Researcher: The target is a bacterial beta-hydroxyacyl-ACP dehydratase, and the binder is a nanobody. The site spans helices, strands and loops. Both chains are numbered sequentially, with no antibody numbering scheme.

Target sequence: MGFTTKRTMWYELGDLERTGDSGLRAVAFVPADSPWFDGHFPGRPVLPGIAQLGMVLALISKATGTALFIRQVGRVRFKRVIPPGSHLTLYAEAKPGKAGQYLFRIEKGSDLVCSGNMTVAGKN

Starting nanobody: EVQLQASGGGLVQAGGSLRLSCAASRSLSDFIIAGWYRQAPGKQRELVASILNGGITNYPDSVKGRFAISRDNAENTVYLQMNSLKPEDTAVYYCNTLDADGEAFWGQGTQVTVSS

Folding the sequences together gives this model.
Amino acid sequence: MGFTTKRTMWYELGDLERTGDSGLRAVAFVPADSPWFDGHFPGRPVLPGIAQLGMVLALISKATGTALFIRQVGRVRFKRVIPPGSHLTLYAEAKPGKAGQYLFRIEKGSDLVCSGNMTVAGKN
Amino acid sequence: EVQLQASGGGLVQAGGSLRLSCAASRSLSDFIIAGWYRQAPGKQRELVASILNGGITNYPDSVKGRFAISRDNAENTVYLQMNSLKPEDTAVYYCNTLDADGEAFWGQGTQVTVSS
Repeated sequence: MGFTTKRTMWYELGDLERTGDSGLRAVAFVPADSPWFDGHFPGRPVLPGIAQLGMVLALISKATGTALFIRQVGRVRFKRVIPPGSHLTLYAEAKPGKAGQYLFRIEKGSDLVCSGNMTVAGKN
Repeated sequence: EVQLQASGGGLVQAGGSLRLSCAASRSLSDFIIAGWYRQAPGKQRELVASILNGGITNYPDSVKGRFAISRDNAENTVYLQMNSLKPEDTAVYYCNTLDADGEAFWGQGTQVTVSS
């Protein structure tokens, strides 16, 4: 019997598709037992902002087939908290003529929960 | 499969410093986020630090200003610099990485003990 590490899905990303000429969309599920909520916050679990930015980066990385990193974010607004067990829709719209620059938003149902700008770059 | 090896723990006096290392068997650029968690006996595991690919960091208030997470893609290693250590920081520290599919990989823990 060796060590067995339990794999916990921190989020699940699915139904990735293009929207229009320059848009990306995916659905995301954040399991209630996700480690993102460990200690964040006692008595009031909320998804951290860094996890929300990470999911947007993952959407863009999967859509482009490229391992990407965030070079810059701007105008980020966290408008509503995201509790455990949430189902989300992620959007990213590529800015024409501006390589690696995206407008993004996250929705829960019809509610906007997060929005901003993200500049990404690829690893050589 | 990803293997993470955490090291750098030990016994240190209050007010001291330690640097933890987490060496990955695969390129760190494949991961969206890396982080450190800790668990003291009888307590829930808690997030201590996280870093996005690209350098954005996050810390809970209990360690903010004292701990710094960093990553070195050339060495495939994530670090946690812990300064101004307190007895309350005593715990087993675990590193993890998170890929674009939301799957996390965990290292074995390294014990940090801070004596008063």

How do they meet?

Modeller: All structures here are predicted, and each effect on binding comes from a calculated score rather than an experiment. The binder's CDR3 runs along target R7 to Y11 and reaches K62. CDR1 covers the helix bearing target G54, L57 and A58, while CDR2 meets I50, L53 and the L68 to V73 stretch. The framework contacts target W10, P35 and D38.

Researcher: What does A34G/G54N do in the binder's CDR1 and CDR2?

Modeller: It scores far below the start, which remains the working design. Binder A34 has no steady target contact, and binder G54 only grazes target F69 and I70. The variant has no reliable pose, so the contacts offer no explanation. Either mutation might disturb the backbone, since glycine permits shapes other residues resist.

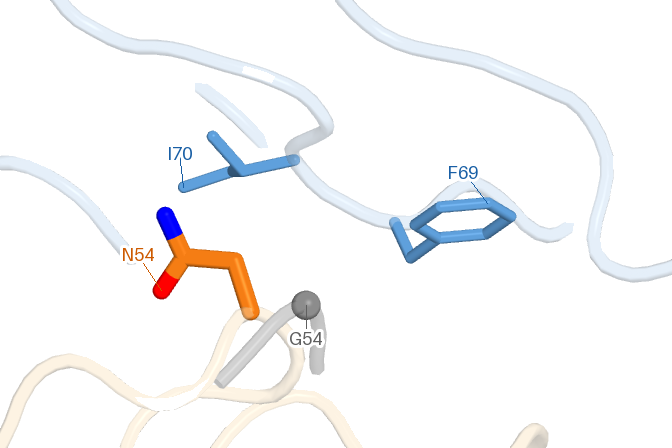
G54N beside target F69 and I70, with the old side chain gray, the new one orange and target residues blue. Dashes in these pictures mark polar contacts in a single prediction; the description keeps to bonds found in a majority of the models.

Researcher: And S27V/I32F, both in CDR1?

Modeller: Predicted binding is much weaker. Binder S27 hydrogen-bonds to target K123, and I32 rests against target G54, L57 and A58. Valine lacks the hydroxyl, and phenylalanine may be too bulky against that helix, but the model cannot place the variant with confidence.

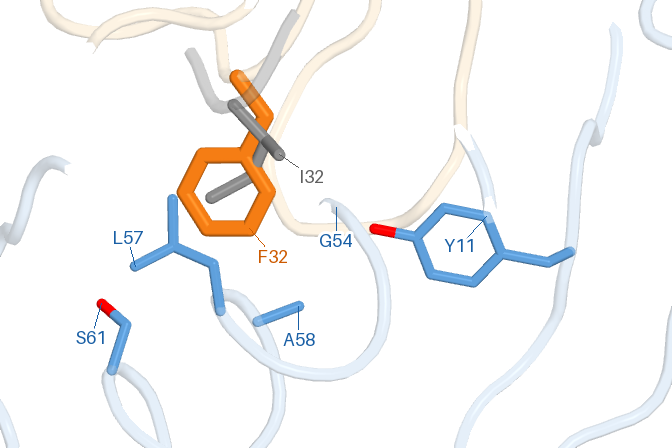
I32F with target Y11, G54, L57, A58 and S61.

Researcher: What about L52W/G54F in CDR2?

Modeller: The pair is predicted to be strongly deleterious. Binder L52 makes hydrophobic contact with target I50 and L53, close to where binder G54 skirts F69 and I70. No dependable pose emerges. Crowding by the aromatic rings is plausible, though either could be responsible.

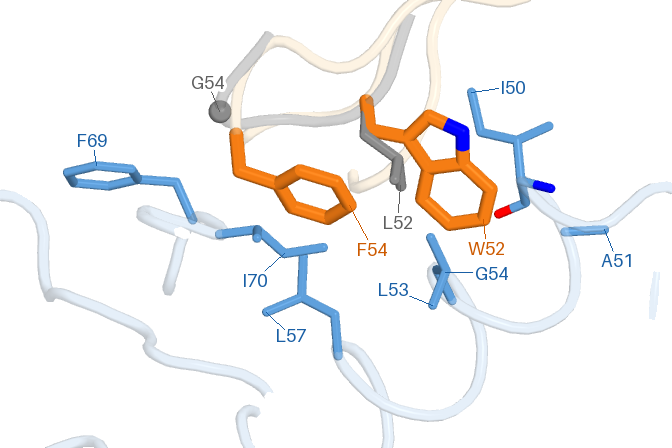
L52W/G54F laid onto the earlier design's pose, near target I50, L53, F69 and I70.

Researcher: How does N53T fare alone in that loop?

Modeller: It is far inferior by the score. Binder N53 hydrogen-bonds to the backbone of target L68, lies against F69 and pairs its own backbone with I70. The threonine variant's placement is uncertain. Its shorter, branched side chain may miss L68 or distort the loop.

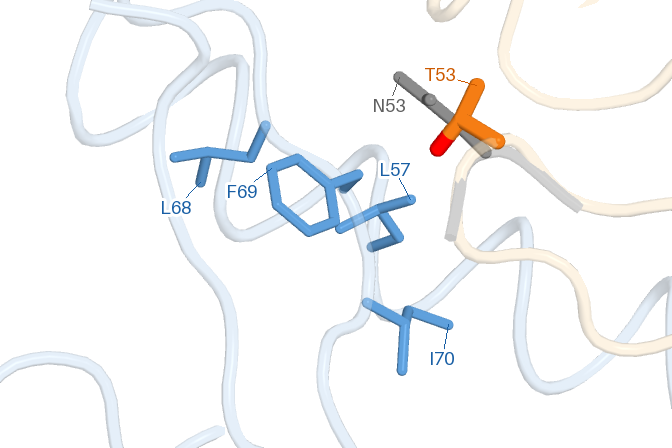
N53T near target L57, L68, F69 and I70.

Researcher: What happens with L52R/E103I, in CDR2 and CDR3?

Modeller: It is predicted to destabilize the complex greatly, and yields no trustworthy pose. Arginine would bring a charge to the greasy surface of target I50 and L53. Isoleucine cannot keep binder E103's salt bridge with target R7. Their effects cannot be separated.

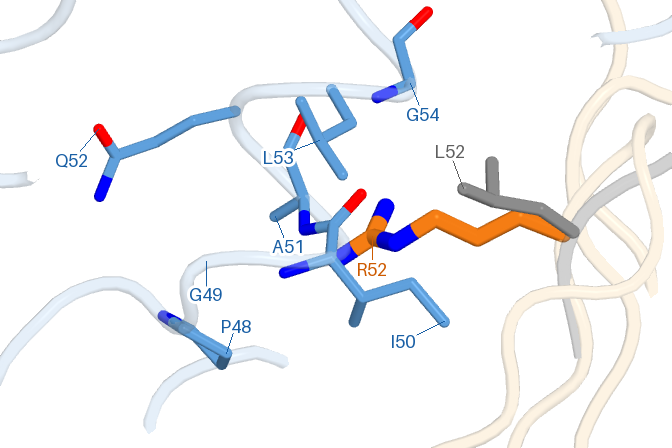
L52R laid onto the earlier design's pose, near target I50, A51 and L53.

Researcher: And L52Y/G102V?

Modeller: This scores far below the start, which is still the working design. The binding arrangement is again unresolved. Tyrosine adds bulk by target I50 and L53, while valine may hinder the backbone hydrogen bond between binder G102 and target W10.

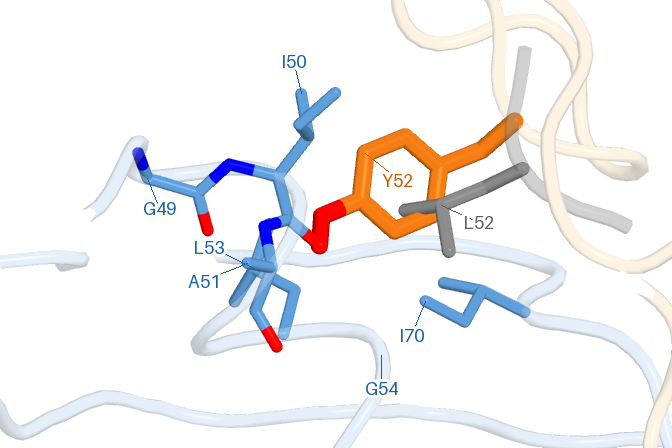
L52Y with target I50, L53, G54 and I70.

Researcher: What does L98H/A104F do within CDR3?

Modeller: Predicted binding is much stronger, and this becomes the working design. Binder H98 keeps leucine's contacts with target W10 and W36 but leaves Y11. Where A104 touches only target W10, F104 covers T8, M9, W10 and P35, and its backbone hydrogen-bonds to T8's.

The surroundings shift too. Target W10 loses binder Y37, N96 and W106 and gains I32, while target W36 gains binder L47 and S50. The tryptophans may be better accommodated, but neither mutation can take sole credit.

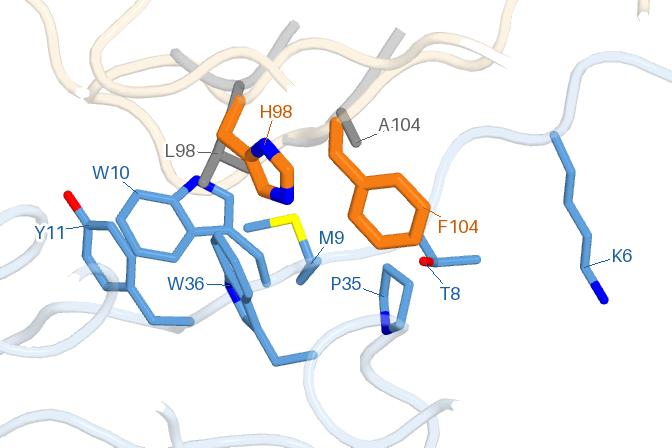
L98H/A104F among target T8, M9, W10, Y11, P35 and W36.

Researcher: What about the charge reversal E103R?

Modeller: It is predicted to be beneficial and is carried forward. Binder E103's salt bridge with target R7 gives way to arginine lying against R7 and M9. Its long side chain may supply useful packing, although the contacts do not fully explain a gain that puts like charges together. The salt bridge appears dispensable.

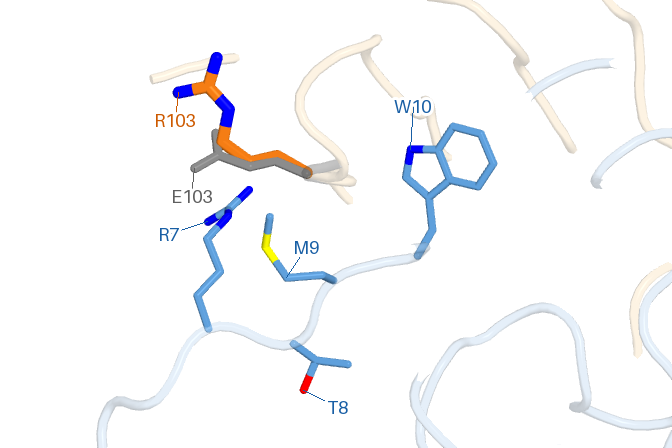
E103R beside target R7, T8, M9 and W10.

Researcher: And N58Y/F104A, which changes CDR2 and restores the CDR3 alanine?

Modeller: It is superior by the score and becomes the working design. Binder N58 touches only target I50. Y58 also reaches P48 and H40, hydrogen-bonding to H40, so a ring with a polar tip seems suited to this mixed surface. Binder A104 gives up phenylalanine's packing and backbone bond to target R7, but pairs with T8's backbone. Tyrosine plausibly drives the gain, though it is not isolated, and the design evidently does not need F104.

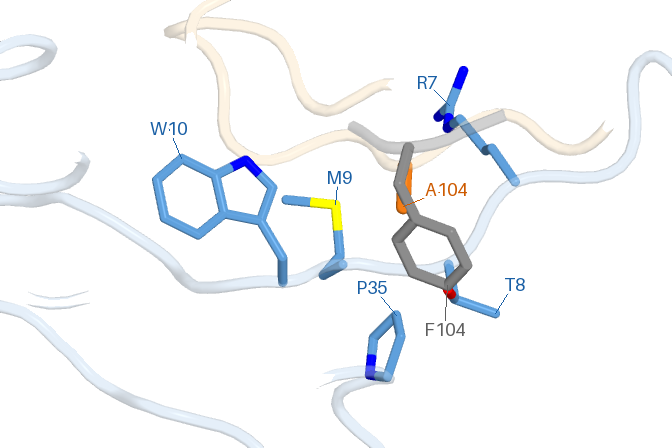
F104A with target R7, T8, M9, W10 and P35.

Researcher: How does T57Y/G102F compare?

Modeller: Predicted binding is much weaker. Binder position 57 only brushes target I50 with either side chain. F102 reaches target Y11, L13 and A58, but glycine's backbone bond to W10 disappears, as do those from binder D99 to W10 and A100 to Y11. Target W10 also trades binder I32 for Y37, N96 and A104. The ring probably pries CDR3 from its backbone partners, at a cost the added packing cannot repay.

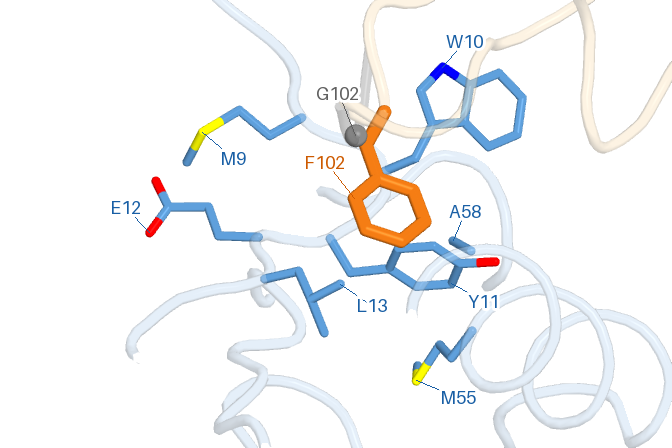
G102F near target W10, Y11, L13 and A58.

Researcher: What comes of I32L/H98L?

Modeller: It scores below the working design. Binder L32 keeps target L57 and A58 but loses W10 and G54. L98 holds W10 and W36 and regains Y11, while binder D99 loses its backbone bond to W10. That tryptophan again meets binder Y37, N96 and A104, much as at the start. This suggests I32 and H98 help seat it, without showing which matters more.

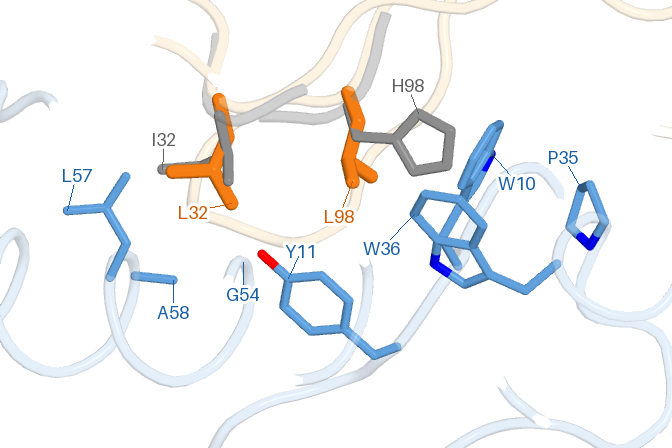
I32L/H98L with target W10, Y11, W36, G54, L57 and A58.

Researcher: And S50L/N53R in CDR2?

Modeller: That is predicted to be strongly deleterious. Binder L50 adds target P48 to serine's contacts with W36 and I50, but binder L47 shifts from W36 to H40. R53 retains target L68 and F69 while losing the backbone pairing with I70. Crowding at position 50 or the lost pairing could account for the drop.

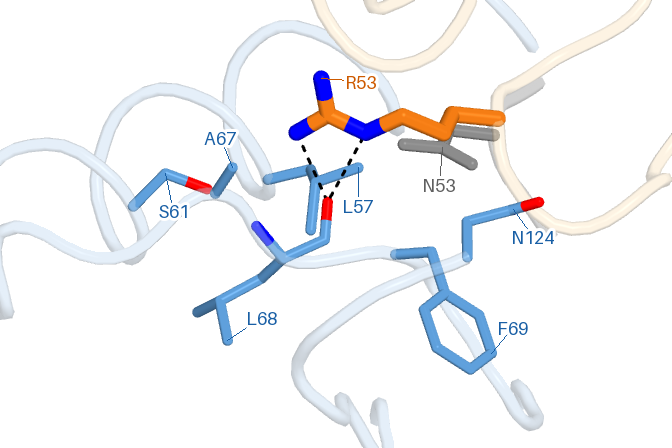
N53R near target L57, A67, L68 and F69.

Researcher: What does T57K/R103K do?

Modeller: It is predicted to be neutral, so the working design stays. Binder K57, like threonine, hardly meets target I50. R103 sits near the like charge of target R7, whereas K103 only skims T8, M9 and W10. Neither position seems to contribute much specific contact in this design.

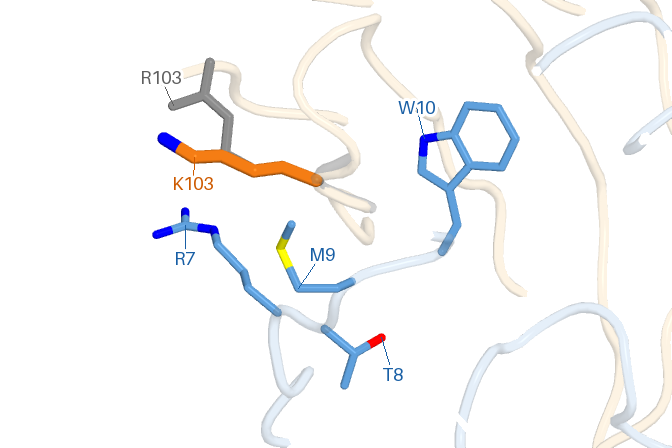
R103K beside target R7, T8, M9 and W10.

Researcher: How about I56S/H98V?

Modeller: It is predicted to destabilize the complex substantially. Binder I56 lies against target I70 and V73, whereas serine leaves both and just grazes I50. V98 touches target W10 and Y11 but loses W36, as do binder L47 and S50. Target W10 exchanges binder I32 for I33 and N96, and binder D99 gains a backbone bond to Y11. Both mutations plausibly hurt by uncovering hydrophobic surface.

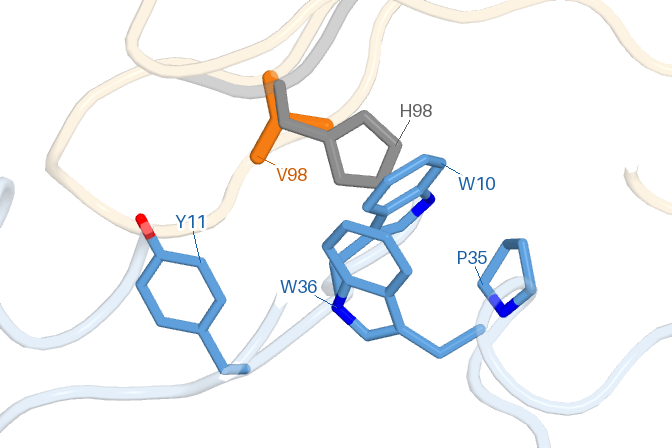
H98V with target W10, Y11, P35 and W36.

Researcher: And N53K/T57S?

Modeller: It scores about level with the working design and is not kept. Binder K53 preserves asparagine's hydrogen bonds to target L68 and I70 and its contact with F69, while S57 stays marginal to I50. Binder I56 loses target I70, but binder I33, E46 and N73 pick up target W10, G39 and N124, respectively. Position 53 seems able to accept another side chain if its bonding survives.

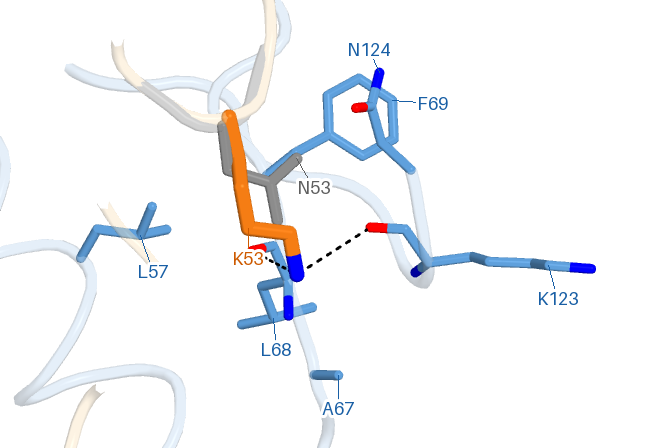
N53K near target A67, L68, F69 and N124.

Researcher: What does N53S do by itself?

Modeller: Predicted binding is weaker. Serine keeps target F69 and the backbone pairing with I70, but loses the hydrogen bond to L68, probably because it is too short. Binder I32 also loses target W10. Together with the lysine and threonine results, this suggests that reach matters at position 53.

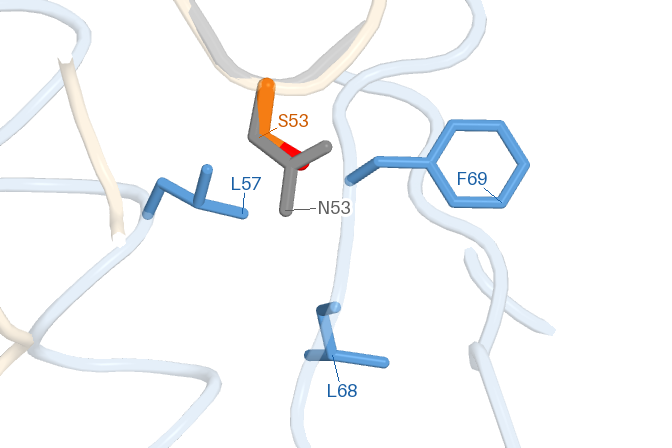
N53S with target L57, L68 and F69.

Researcher: Which design is best overall?

Modeller: The one carrying N58Y/L98H/E103R, with position 104 back to alanine. It scores far above the start and has a confidently predicted interface.

Its sequence: EVQLQASGGGLVQAGGSLRLSCAASRSLSDFIIAGWYRQAPGKQRELVASILNGGITYYPDSVKGRFAISRDNAENTVYLQMNSLKPEDTAVYYCNTHDADGRAFWGQGTQVTVSS

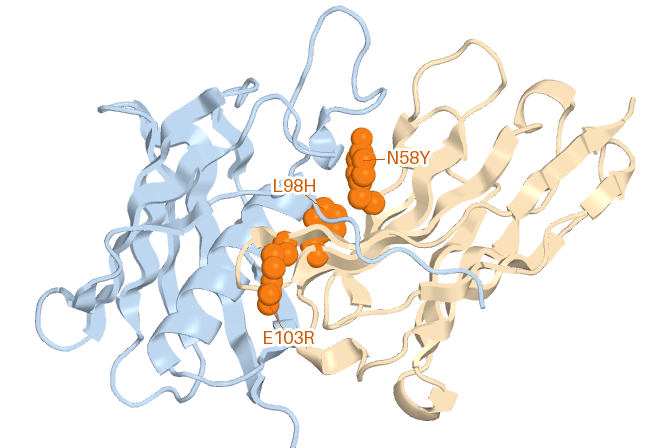
The final complex, with the target pale blue, the binder pale orange and side chains differing from the start as orange spheres.

Researcher: So what does this target want from a binder?

Modeller: The predictions favor covering target W10 and W36, here with binder H98, I32, I33, L47 and a small S50. They favor aliphatic L52 and I56 against target I50, L53, I70 and V73, and tyrosine at binder 58 to reach H40 and P48. Binder 53 needs a side chain that can hydrogen-bond to target L68 while preserving the backbone pairing with I70. Asparagine serves, and lysine appears tolerated.

CDR3 does best with its backbone bonded to target T8, W10 and Y11, and with glycine at 102. The salt bridges from binder R45 to target D38 and binder D101 to target K62 persist, though neither is tested. Binder 103 prefers arginine to glutamate and seems to accept lysine, while 57 tolerates lysine or serine.

The predictions argue against threonine or serine at binder 53. They also discourage bulk at 32, 50, 52, 54 and 102 and shrinking 56 or 98, though that evidence comes from paired mutations. Above all, they disfavor gaining side-chain contact at the expense of backbone hydrogen bonds.